The starting design is an antibody Fv that sits against the helices and a connecting loop of a LexA repressor DNA-binding domain-containing protein from Streptomyces.

Target sequence: MLVKDHLTERQERILKCIRDWIAEHGEAPSVREIGRAVGLSSKSSVAYQLDRMEQLGVIDRSVRRGRGRGIALPR

Starting design: VH: EVQLVQSGAEVKKPGESLKISCKGSGYTFTSYMIGWVRQMPGKGLEWMGMIYTDISRTRYSPSFQGQVTISADKSITTAYLQWSSLKASDTAMYYCARFPIDFGEDPDMPWGQGTLVTVSS VL: DIVMTQTPLSSPVTLGQPASISCRSSQSLENFKGDYELSWLQQRPGQPPRLLIYKASNRFSGVPDRFSGSGAGTDFTLKISRVEAEDVGVYYCMQLDDLPFTFGGGTKVEIK

Here is the predicted structure of the unmutated complex.
Amino acid sequence: MLVKDHLTERQERILKCIRDWIAEHGEAPSVREIGRAVGLSSKSSVAYQLDRMEQLGVIDRSVRRGRGRGIALPR
Amino acid sequence: EVQLVQSGAEVKKPGESLKISCKGSGYTFTSYMIGWVRQMPGKGLEWMGMIYTDISRTRYSPSFQGQVTISADKSITTAYLQWSSLKASDTAMYYCARFPIDFGEDPDMPWGQGTLVTVSS
Amino acid sequence: DIVMTQTPLSSPVTLGQPASISCRSSQSLENFKGDYELSWLQQRPGQPPRLLIYKASNRFSGVPDRFSGSGAGTDFTLKISRVEAEDVGVYYCMQLDDLPFTFGGGTKVEIK
């Protein structure tokens, strides 16, 4: 509930992208796939958003899944 | 006018601690990253790391991880670079700069004037 | 880390003649939109660096039109069409595509 009030609109779109991608493909999207889906231009721009979202606890990158697709959604 | 104003030159001895500052003004401090760049005498620029000023999360260059601490105080729009124990090899000019998050609409990269740190035995 | 290699290390130039500075990256700097995350900085003697060119070819506001950037992929060039006395300094390329950000080694432009 309160986590939603701290996310920016872009971060909400990233979260939706990750959720939808996992539902469709069974794995998290790549940094490139996230960037293109939400209109971010570079790996560094996506890294910035993911670092912020991890700090807020809405994603978890501590568990590696496949080659570099280590984004999970906490319960 | 966007400005980054750094603290004054420092002369220190090996083993001493030091914290230098970079005060931002003329913009929303928490909307940008602040990074630190080292320039050893007669040498090129080296990116040391940066801080996401809104959440105080840092990213370090591997060469500087564990060597320095980058921090910020958003209430006074100031970023910091600090050493717990200076070495003579830390003698250098240190710059802060505001790094854009997404270069499309705000490509500007303001730099501070630099802080000369001299560590002499 | 993305390694940035600049050539030449030093470029002595007769006043009014062109200068050309090369920068090569260890991997493509193409971003997700087809632009290149390569900036050129100028550091005049005794001054902090300043931005000249962003995204390989875009002149930053207030930069004279004698400065131009070009290139794609891993190979980039900064050109000064007619070097003036105020252009003396060290020029750096810098990639901003992936963390950590990295600089080229610098090219010193000087009047001979």
């Amino acid at each position: 509930m309160l986590v939603k009030d701290h996310l920016t609109e872009r971060q909400e779109r990233i979260l939706k992208c990750i959720r939808d991608w996992i539902a469709e493909h069974g794995e998290a999207p790549s940094v490139r796939e996230i960037g293109r889906a939400v209109g971010l231009s570079s790996k560094s721009s996506v890294a910035y958003q993911l670092d912020r979202m991890e700090q807020l606890g809405v994603i978890d990158r501590s568990v590696r899944r496949g080659r570099g697709r280590g984004i999970a959604l906490p319960r | 006018e966007v400005q980054l104003v750094q603290s004054g030159a420092e002369v220190k001895k090996p083993g001493e601690s030091l914290k230098i500052s970079c005060k931002g003004s003329g913009y929303t401090f928490t909307s940008y990253m602040i990074g630190w760049v080292r320039q050893m005498p007669g040498k090129g620029l080296e990116w040391m790391g940066m801080i996401y000023t809104d959440i105080s999360r840092t990213r370090y260059s591997p060469s500087f991880q564990g060597q320095v601490t980058i921090s910020a105080d958003k209430s006074i729009t100031t970023a910091y670079l600090q050493w717990s124990s200076l070495k003579a090899s830390d003698t250098a000019m240190y710059y802060c700069a505001r790094f854009p998050i997404d270069f499309g609409e705000d490509p500007d990269m303001p730099w501070g004037q630099g802080t000369l740190v001299t560590v002499s035995s | 880390d993305i390694v940035m290699t600049q050539t030449p290390l030093s470029s002595p130039v007769t006043l009014g003649q062109p200068a050309s500075i090369s920068c090569r990256s260890s991997q493509s700097l193409e971003n997700f939109k087809g632009d290149y995350e390569l900036s050129w900085l100028q550091q005049r003697p005794g001054q902090p660096p300043r931005l000249l060119i962003y995204k390989a070819s875009n002149r930053f506001s207030g930069v004279p039109d004698r400065f131009s950037g070009s290139g794609a992929g891993t190979d980039f060039t900064l050109k000064i069409s007619r070097v003036e006395a105020e252009d003396v300094g060290v020029y750096y390329c810098m990639q901003l595509d992936d963390l950590p950000f990295t600089f080229g080694g610098g090219t010193k432009v000087e009047i001979k």

Residues are numbered sequentially along each chain, not by an antibody scheme. The heavy chain covers the target helix bearing Tyr48, Asp51, Arg52 and Gln55, while the light chain meets mainly the target's Ser41 to Ser44 stretch. All structures and binding changes described here are predictions of a computational model, not experimental observations. Each round mutates the reference, meaning the best design so far.

Round 1 makes heavy-chain Asp54→Trp in CDR-H2, where the aspartate forms a salt bridge with target Arg52. The mutant is predicted to bind far less avidly than the reference. No reliable pose emerges, but tryptophan cannot supply the negative charge, and its bulk may be hard to accommodate.

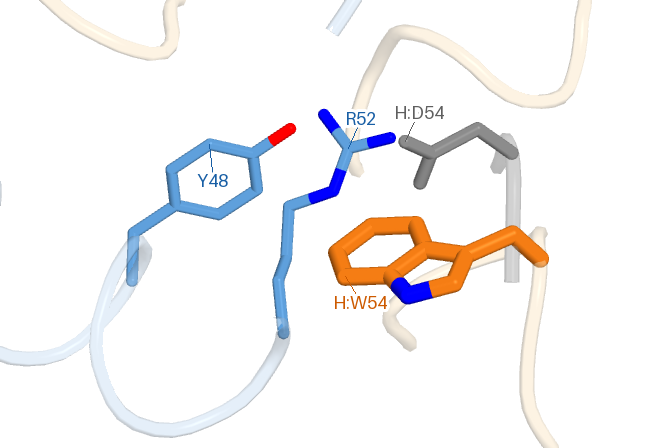
Heavy-chain Asp54→Trp, with the old side chain in gray, the new one in orange, and target Tyr48 and Arg52 in blue. Only one of the repeated predictions is pictured each time, with dashes for its possible hydrogen bonds; the text follows the consensus of the predictions, so the two can differ.

Round 2 makes light-chain Phe32→Ile in CDR-L1. The phenylalanine lies against target Val31, Arg32, Gly35, Ser41, Ser42 and Lys43, and shares a backbone hydrogen bond with Ser41. The modelled complex is less tight than that of the reference. Isoleucine keeps this bond and reaches target Arg36, but loses Val31 and Lys43, while light-chain Asp97 loses its backbone bond to target Lys43. The branched side chain probably fits this surface less well than a flat ring.

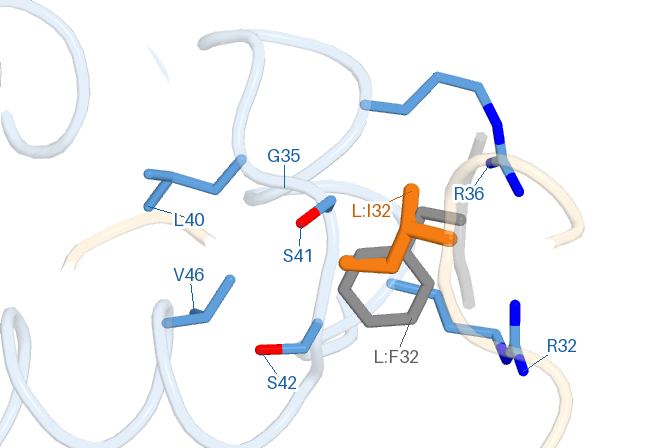
Light-chain Phe32→Ile beside target Arg32, Gly35, Arg36, Ser41 and Ser42.

Round 3 makes heavy-chain Ile55→Glu, at a CDR-H2 position resting on target Arg52 and Gln55. Introducing it decreases the predicted affinity. Glutamate touches only Gln55 and forms no salt bridge with Arg52. Heavy-chain Arg57 shifts from target Asp51 to Gln55, and heavy-chain Phe103 meets target Tyr48. These new contacts apparently cannot replace the nonpolar packing and the bonds to Asp51.

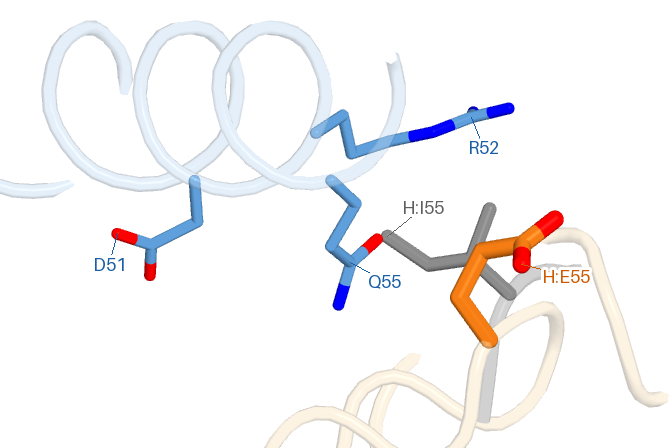
Heavy-chain Ile55→Glu with target Asp51, Arg52 and Gln55.

Round 4 makes heavy-chain Met33→Ala in CDR-H1, where methionine leans on target Tyr48. The prediction is that this variant binds less tightly than the reference. Its placement is uncertain, although a methyl group is plausibly too short to cover the tyrosine ring.

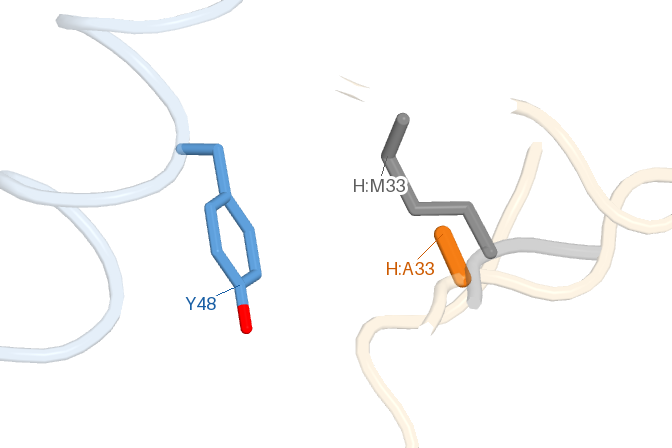
Heavy-chain Met33→Ala next to target Tyr48.

Round 5 combines light-chain Phe32→Leu/Asp98→Glu. The phenylalanine spans the target patch between Val31 and Lys43, and the aspartate, in CDR-L3, also touches Lys43. The double mutant is expected to bind less avidly than the reference. With no dependable structure and two simultaneous mutations, this round cannot apportion the loss.

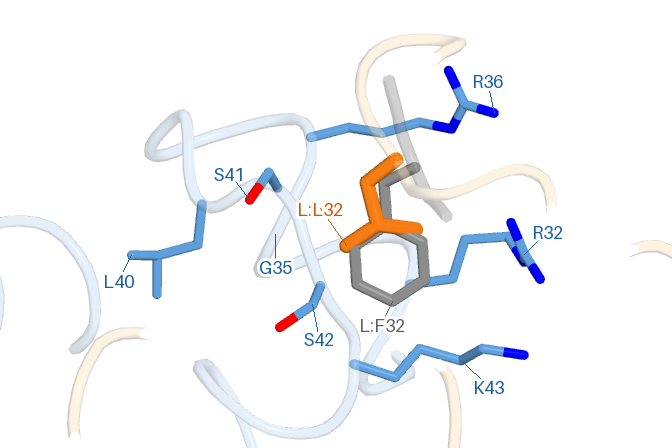
Light-chain Phe32→Leu near target Arg32, Gly35, Ser41 and Lys43.

Round 6 makes light-chain Phe32→Leu by itself, replacing the same ring. The computed complex is less tight than the reference complex. Its geometry is again unresolved, but leucine alone suffices for a loss, suggesting that hydrophobicity does not substitute for aromatic shape. The separate effect of light-chain Asp98→Glu remains unknown.

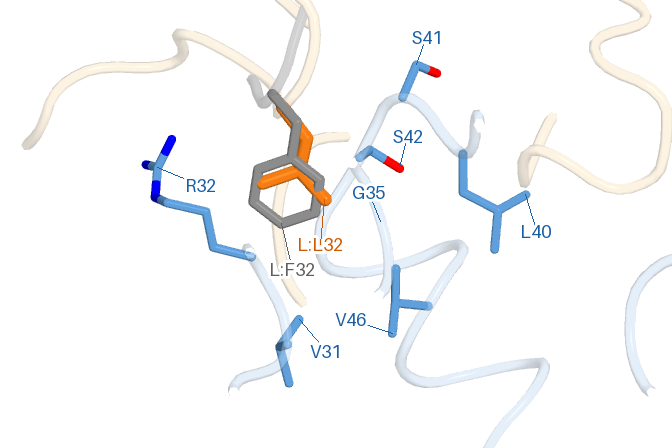
Light-chain Phe32→Leu with target Val31, Arg32, Gly35, Ser41 and Ser42.

Round 7 makes heavy-chain Gly104→Ser in CDR-H3, where glycine has no persistent target contact. The mutation leaves predicted affinity about the same and is not kept. Serine just grazes target Ser41, and the salt bridge from heavy-chain Arg57 to target Asp51 disappears. There seems to be room for a small side chain, but little for it to do.

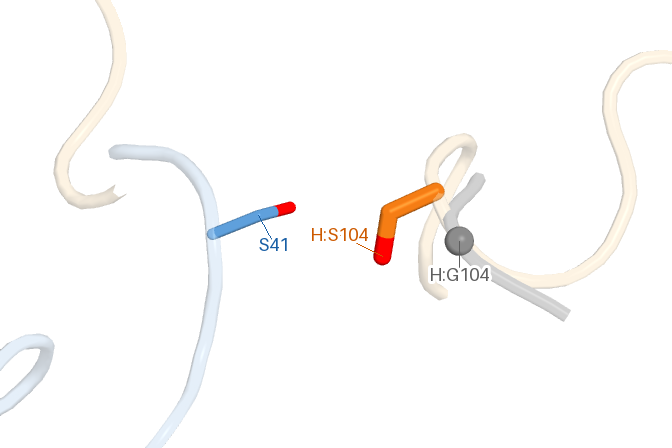
Heavy-chain Gly104→Ser near target Ser41.

Round 8 makes light-chain Phe32→Pro, at the residue whose ring covers the patch around target Gly35 and whose backbone pairs with target Ser41. This variant is predicted to bind less tightly than the reference. Its contacts cannot be assigned with confidence. Proline lacks both the aromatic ring and a backbone amide hydrogen, though the missing ring is the explanation that also covers isoleucine and leucine.

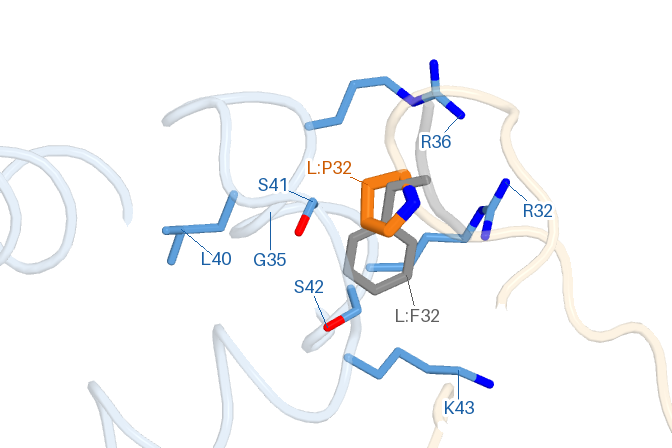
Light-chain Phe32→Pro beside target Arg32, Gly35, Ser41, Ser42 and Lys43.

Round 9 makes heavy-chain Arg57→Ile in CDR-H2. The arginine forms salt bridges with target Asp51 and Glu54, lies against Asp51 and hydrogen-bonds to its backbone, and sits near the like charge of target Arg61. In the model, the mutant binds about as avidly as the reference, which stays in place. Isoleucine rests against target Asp51 and Gln55. That packing, with relief of charge repulsion, may balance the lost polar bonds.

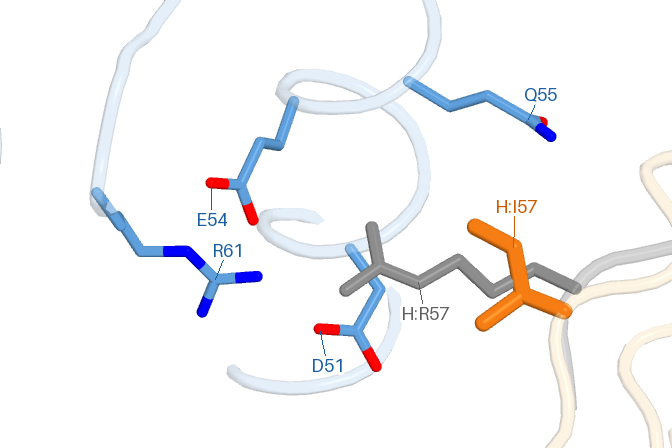
Heavy-chain Arg57→Ile among target Asp51, Glu54, Gln55 and Arg61.

Round 10 makes light-chain Leu96→Asn in CDR-L3, where the leucine backbone hydrogen-bonds to target Ser44. The modelled complex is about as tight as before, and the reference is unchanged. Asparagine makes the same bond, probably because a main-chain contact asks little of the side chain.

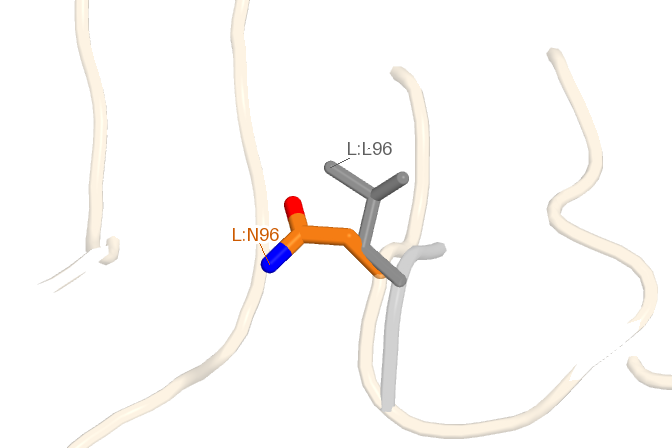
Light-chain Leu96→Asn, with no target residue close enough to be drawn.

Round 11 combines light-chain Phe60→Ala/Asp97→Glu. The phenylalanine, in CDR-L2, makes no lasting target contact. The aspartate, in CDR-L3, pairs backbone to backbone with target Lys43 and Ser44 and forms a salt bridge with Lys43. Together the mutations leave computed affinity essentially unchanged, and the pair is not adopted. Glutamate retains the backbone bonds and trades the salt bridge for contact with target Ser42. The mutations could each be neutral, or they could cancel.

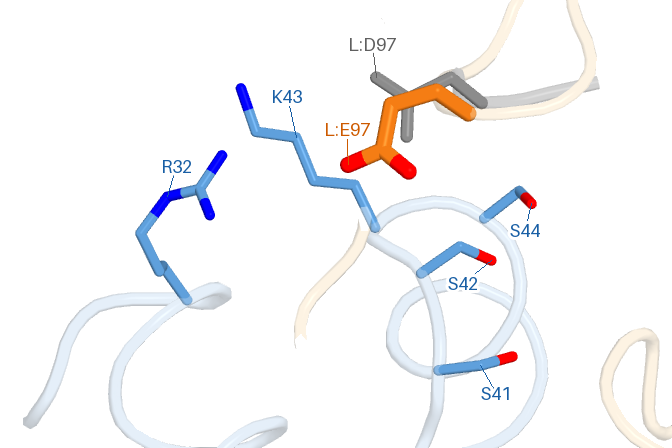
Light-chain Asp97→Glu with target Arg32 and Ser41 through Ser44.

Round 12 makes only light-chain Asp97→Glu, at the same partner of target Lys43 and Ser44. Taken alone, this variant is predicted to bind more tightly, and it becomes the reference. Glutamate again keeps the backbone bonds, gives up the salt bridge and touches target Ser42, while light-chain Leu99 now settles against target Ser44. The extra methylene may allow a closer fit. By comparison, light-chain Phe60→Ala appears to have offset this gain in round 11, for reasons its contacts do not reveal.

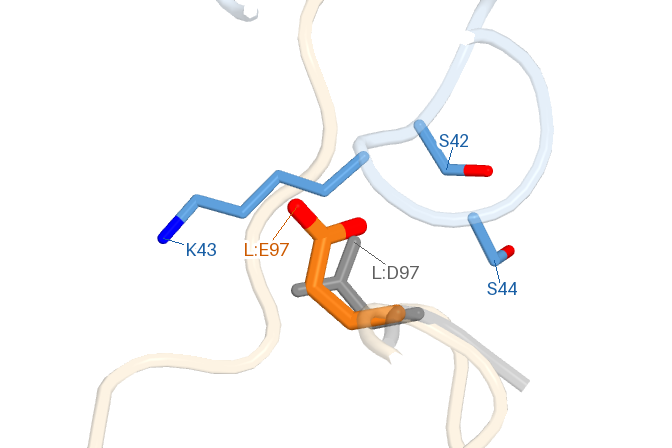
Light-chain Asp97→Glu beside target Ser42, Lys43 and Ser44.

Round 13 combines heavy-chain Phe99→Met/light-chain Leu96→Val. The phenylalanine, in CDR-H3, has no stable target contact, and the leucine bonds through its backbone to target Ser44. The mutant is expected to bind more avidly than the reference, and both mutations are carried forward. Methionine likewise makes no stable contact, and valine keeps the backbone bond. Elsewhere, heavy-chain Asp102 gains a hydrogen bond to target Ser45, while light-chain Glu37 and Leu99 lose their packing against target Ser42 and Ser44, respectively. An indirect adjustment of the loops is plausible, but neither mutation can be credited separately.

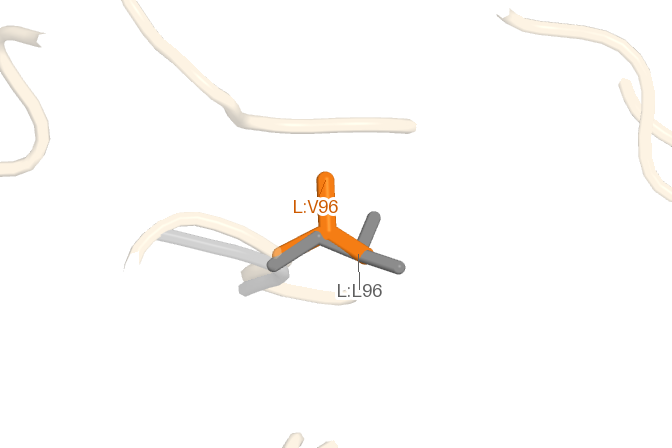
Light-chain Leu96→Val, with no target residue near enough to appear.

Round 14 combines light-chain Asn31→Gln/Leu99→Gly. The asparagine, in CDR-L1, lies against target Ser41 and Ser42, and the leucine, in CDR-L3, now only brushes target Ser44 and Ala47. The predicted complex is far less tight than that of the reference. No trustworthy pose is available. The longer amide might crowd the serines, or glycine might loosen its loop, and the two effects cannot be separated.

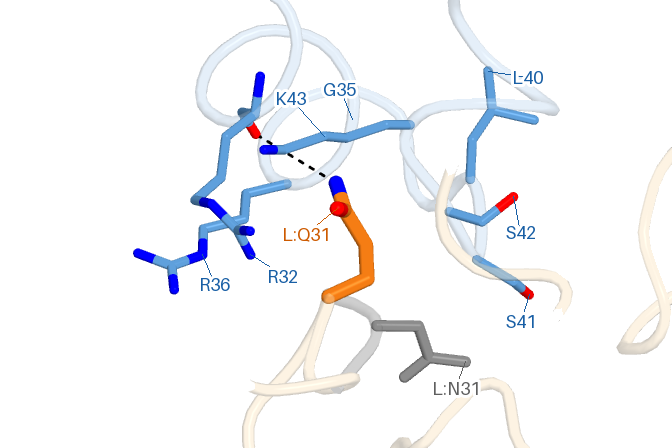
Light-chain Asn31→Gln near target Arg32, Ser41, Ser42 and Lys43.

Round 15 makes heavy-chain Ile101→Pro in CDR-H3, where isoleucine rests on target Tyr48. Introducing proline increases the predicted affinity, and the variant becomes the reference. The Tyr48 contact persists, while heavy-chain Arg57 loses its salt bridge to target Asp51. These contacts do not explain the gain, although proline may hold the loop in a shape suited to binding.

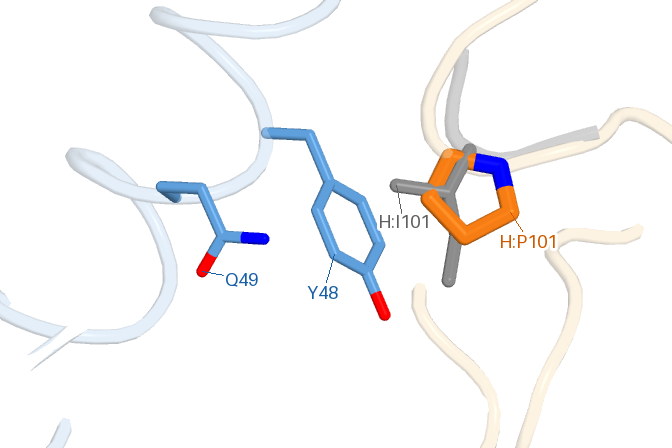
Heavy-chain Ile101→Pro beside target Tyr48 and Gln49.

The best design overall carries heavy-chain Phe99→Met/Ile101→Pro and light-chain Leu96→Val/Asp97→Glu. It is predicted to bind far more tightly than the starting design, and its interface is modelled with confidence.

Final design: VH: EVQLVQSGAEVKKPGESLKISCKGSGYTFTSYMIGWVRQMPGKGLEWMGMIYTDISRTRYSPSFQGQVTISADKSITTAYLQWSSLKASDTAMYYCARMPPDFGEDPDMPWGQGTLVTVSS VL: DIVMTQTPLSSPVTLGQPASISCRSSQSLENFKGDYELSWLQQRPGQPPRLLIYKASNRFSGVPDRFSGSGAGTDFTLKISRVEAEDVGVYYCMQVEDLPFTFGGGTKVEIK

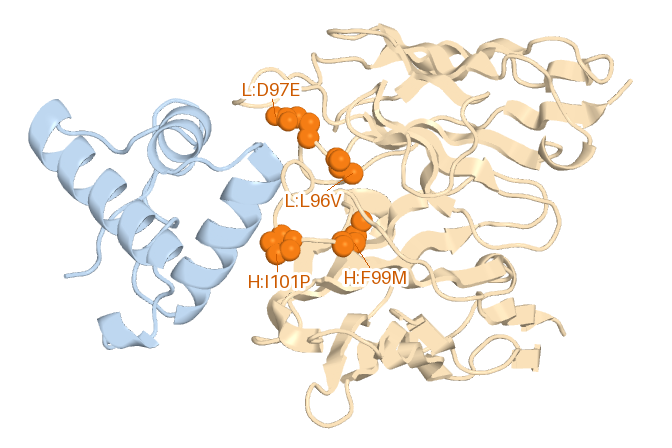
The whole final complex, with the target in pale blue, the binder in pale orange, and side chains that differ from the start as orange spheres.

Along the target helix, the predictions favor nonpolar cover flanked by complementary charges. Heavy-chain Met33, Tyr52 and Pro101 surround target Tyr48, while acidic heavy-chain Asp54 and nonpolar Ile55 engage target Arg52. Heavy-chain Arg59 and Glu105 pair with target Asp51 and Arg10, respectively, and heavy-chain Asp102 bonds to target Ser41 and Ser45, although these three binder positions are untested.

Around target Ser41 to Ser44, the predictions favor an aromatic ring at light-chain position 32, glutamate at light-chain 97, and preserved backbone hydrogen bonds. They also favor heavy-chain Met99 together with light-chain Val96. Heavy-chain positions 57 and 104 and light-chain 96 each tolerate a different side chain. They argue against aliphatic residues or proline at light-chain 32, the paired light-chain mutations Asn31→Gln/Leu99→Gly, and probably alanine at light-chain 60. In the heavy chain, they argue against truncating Met33, putting a negative charge at position 55, or exchanging Asp54 for a bulky aromatic.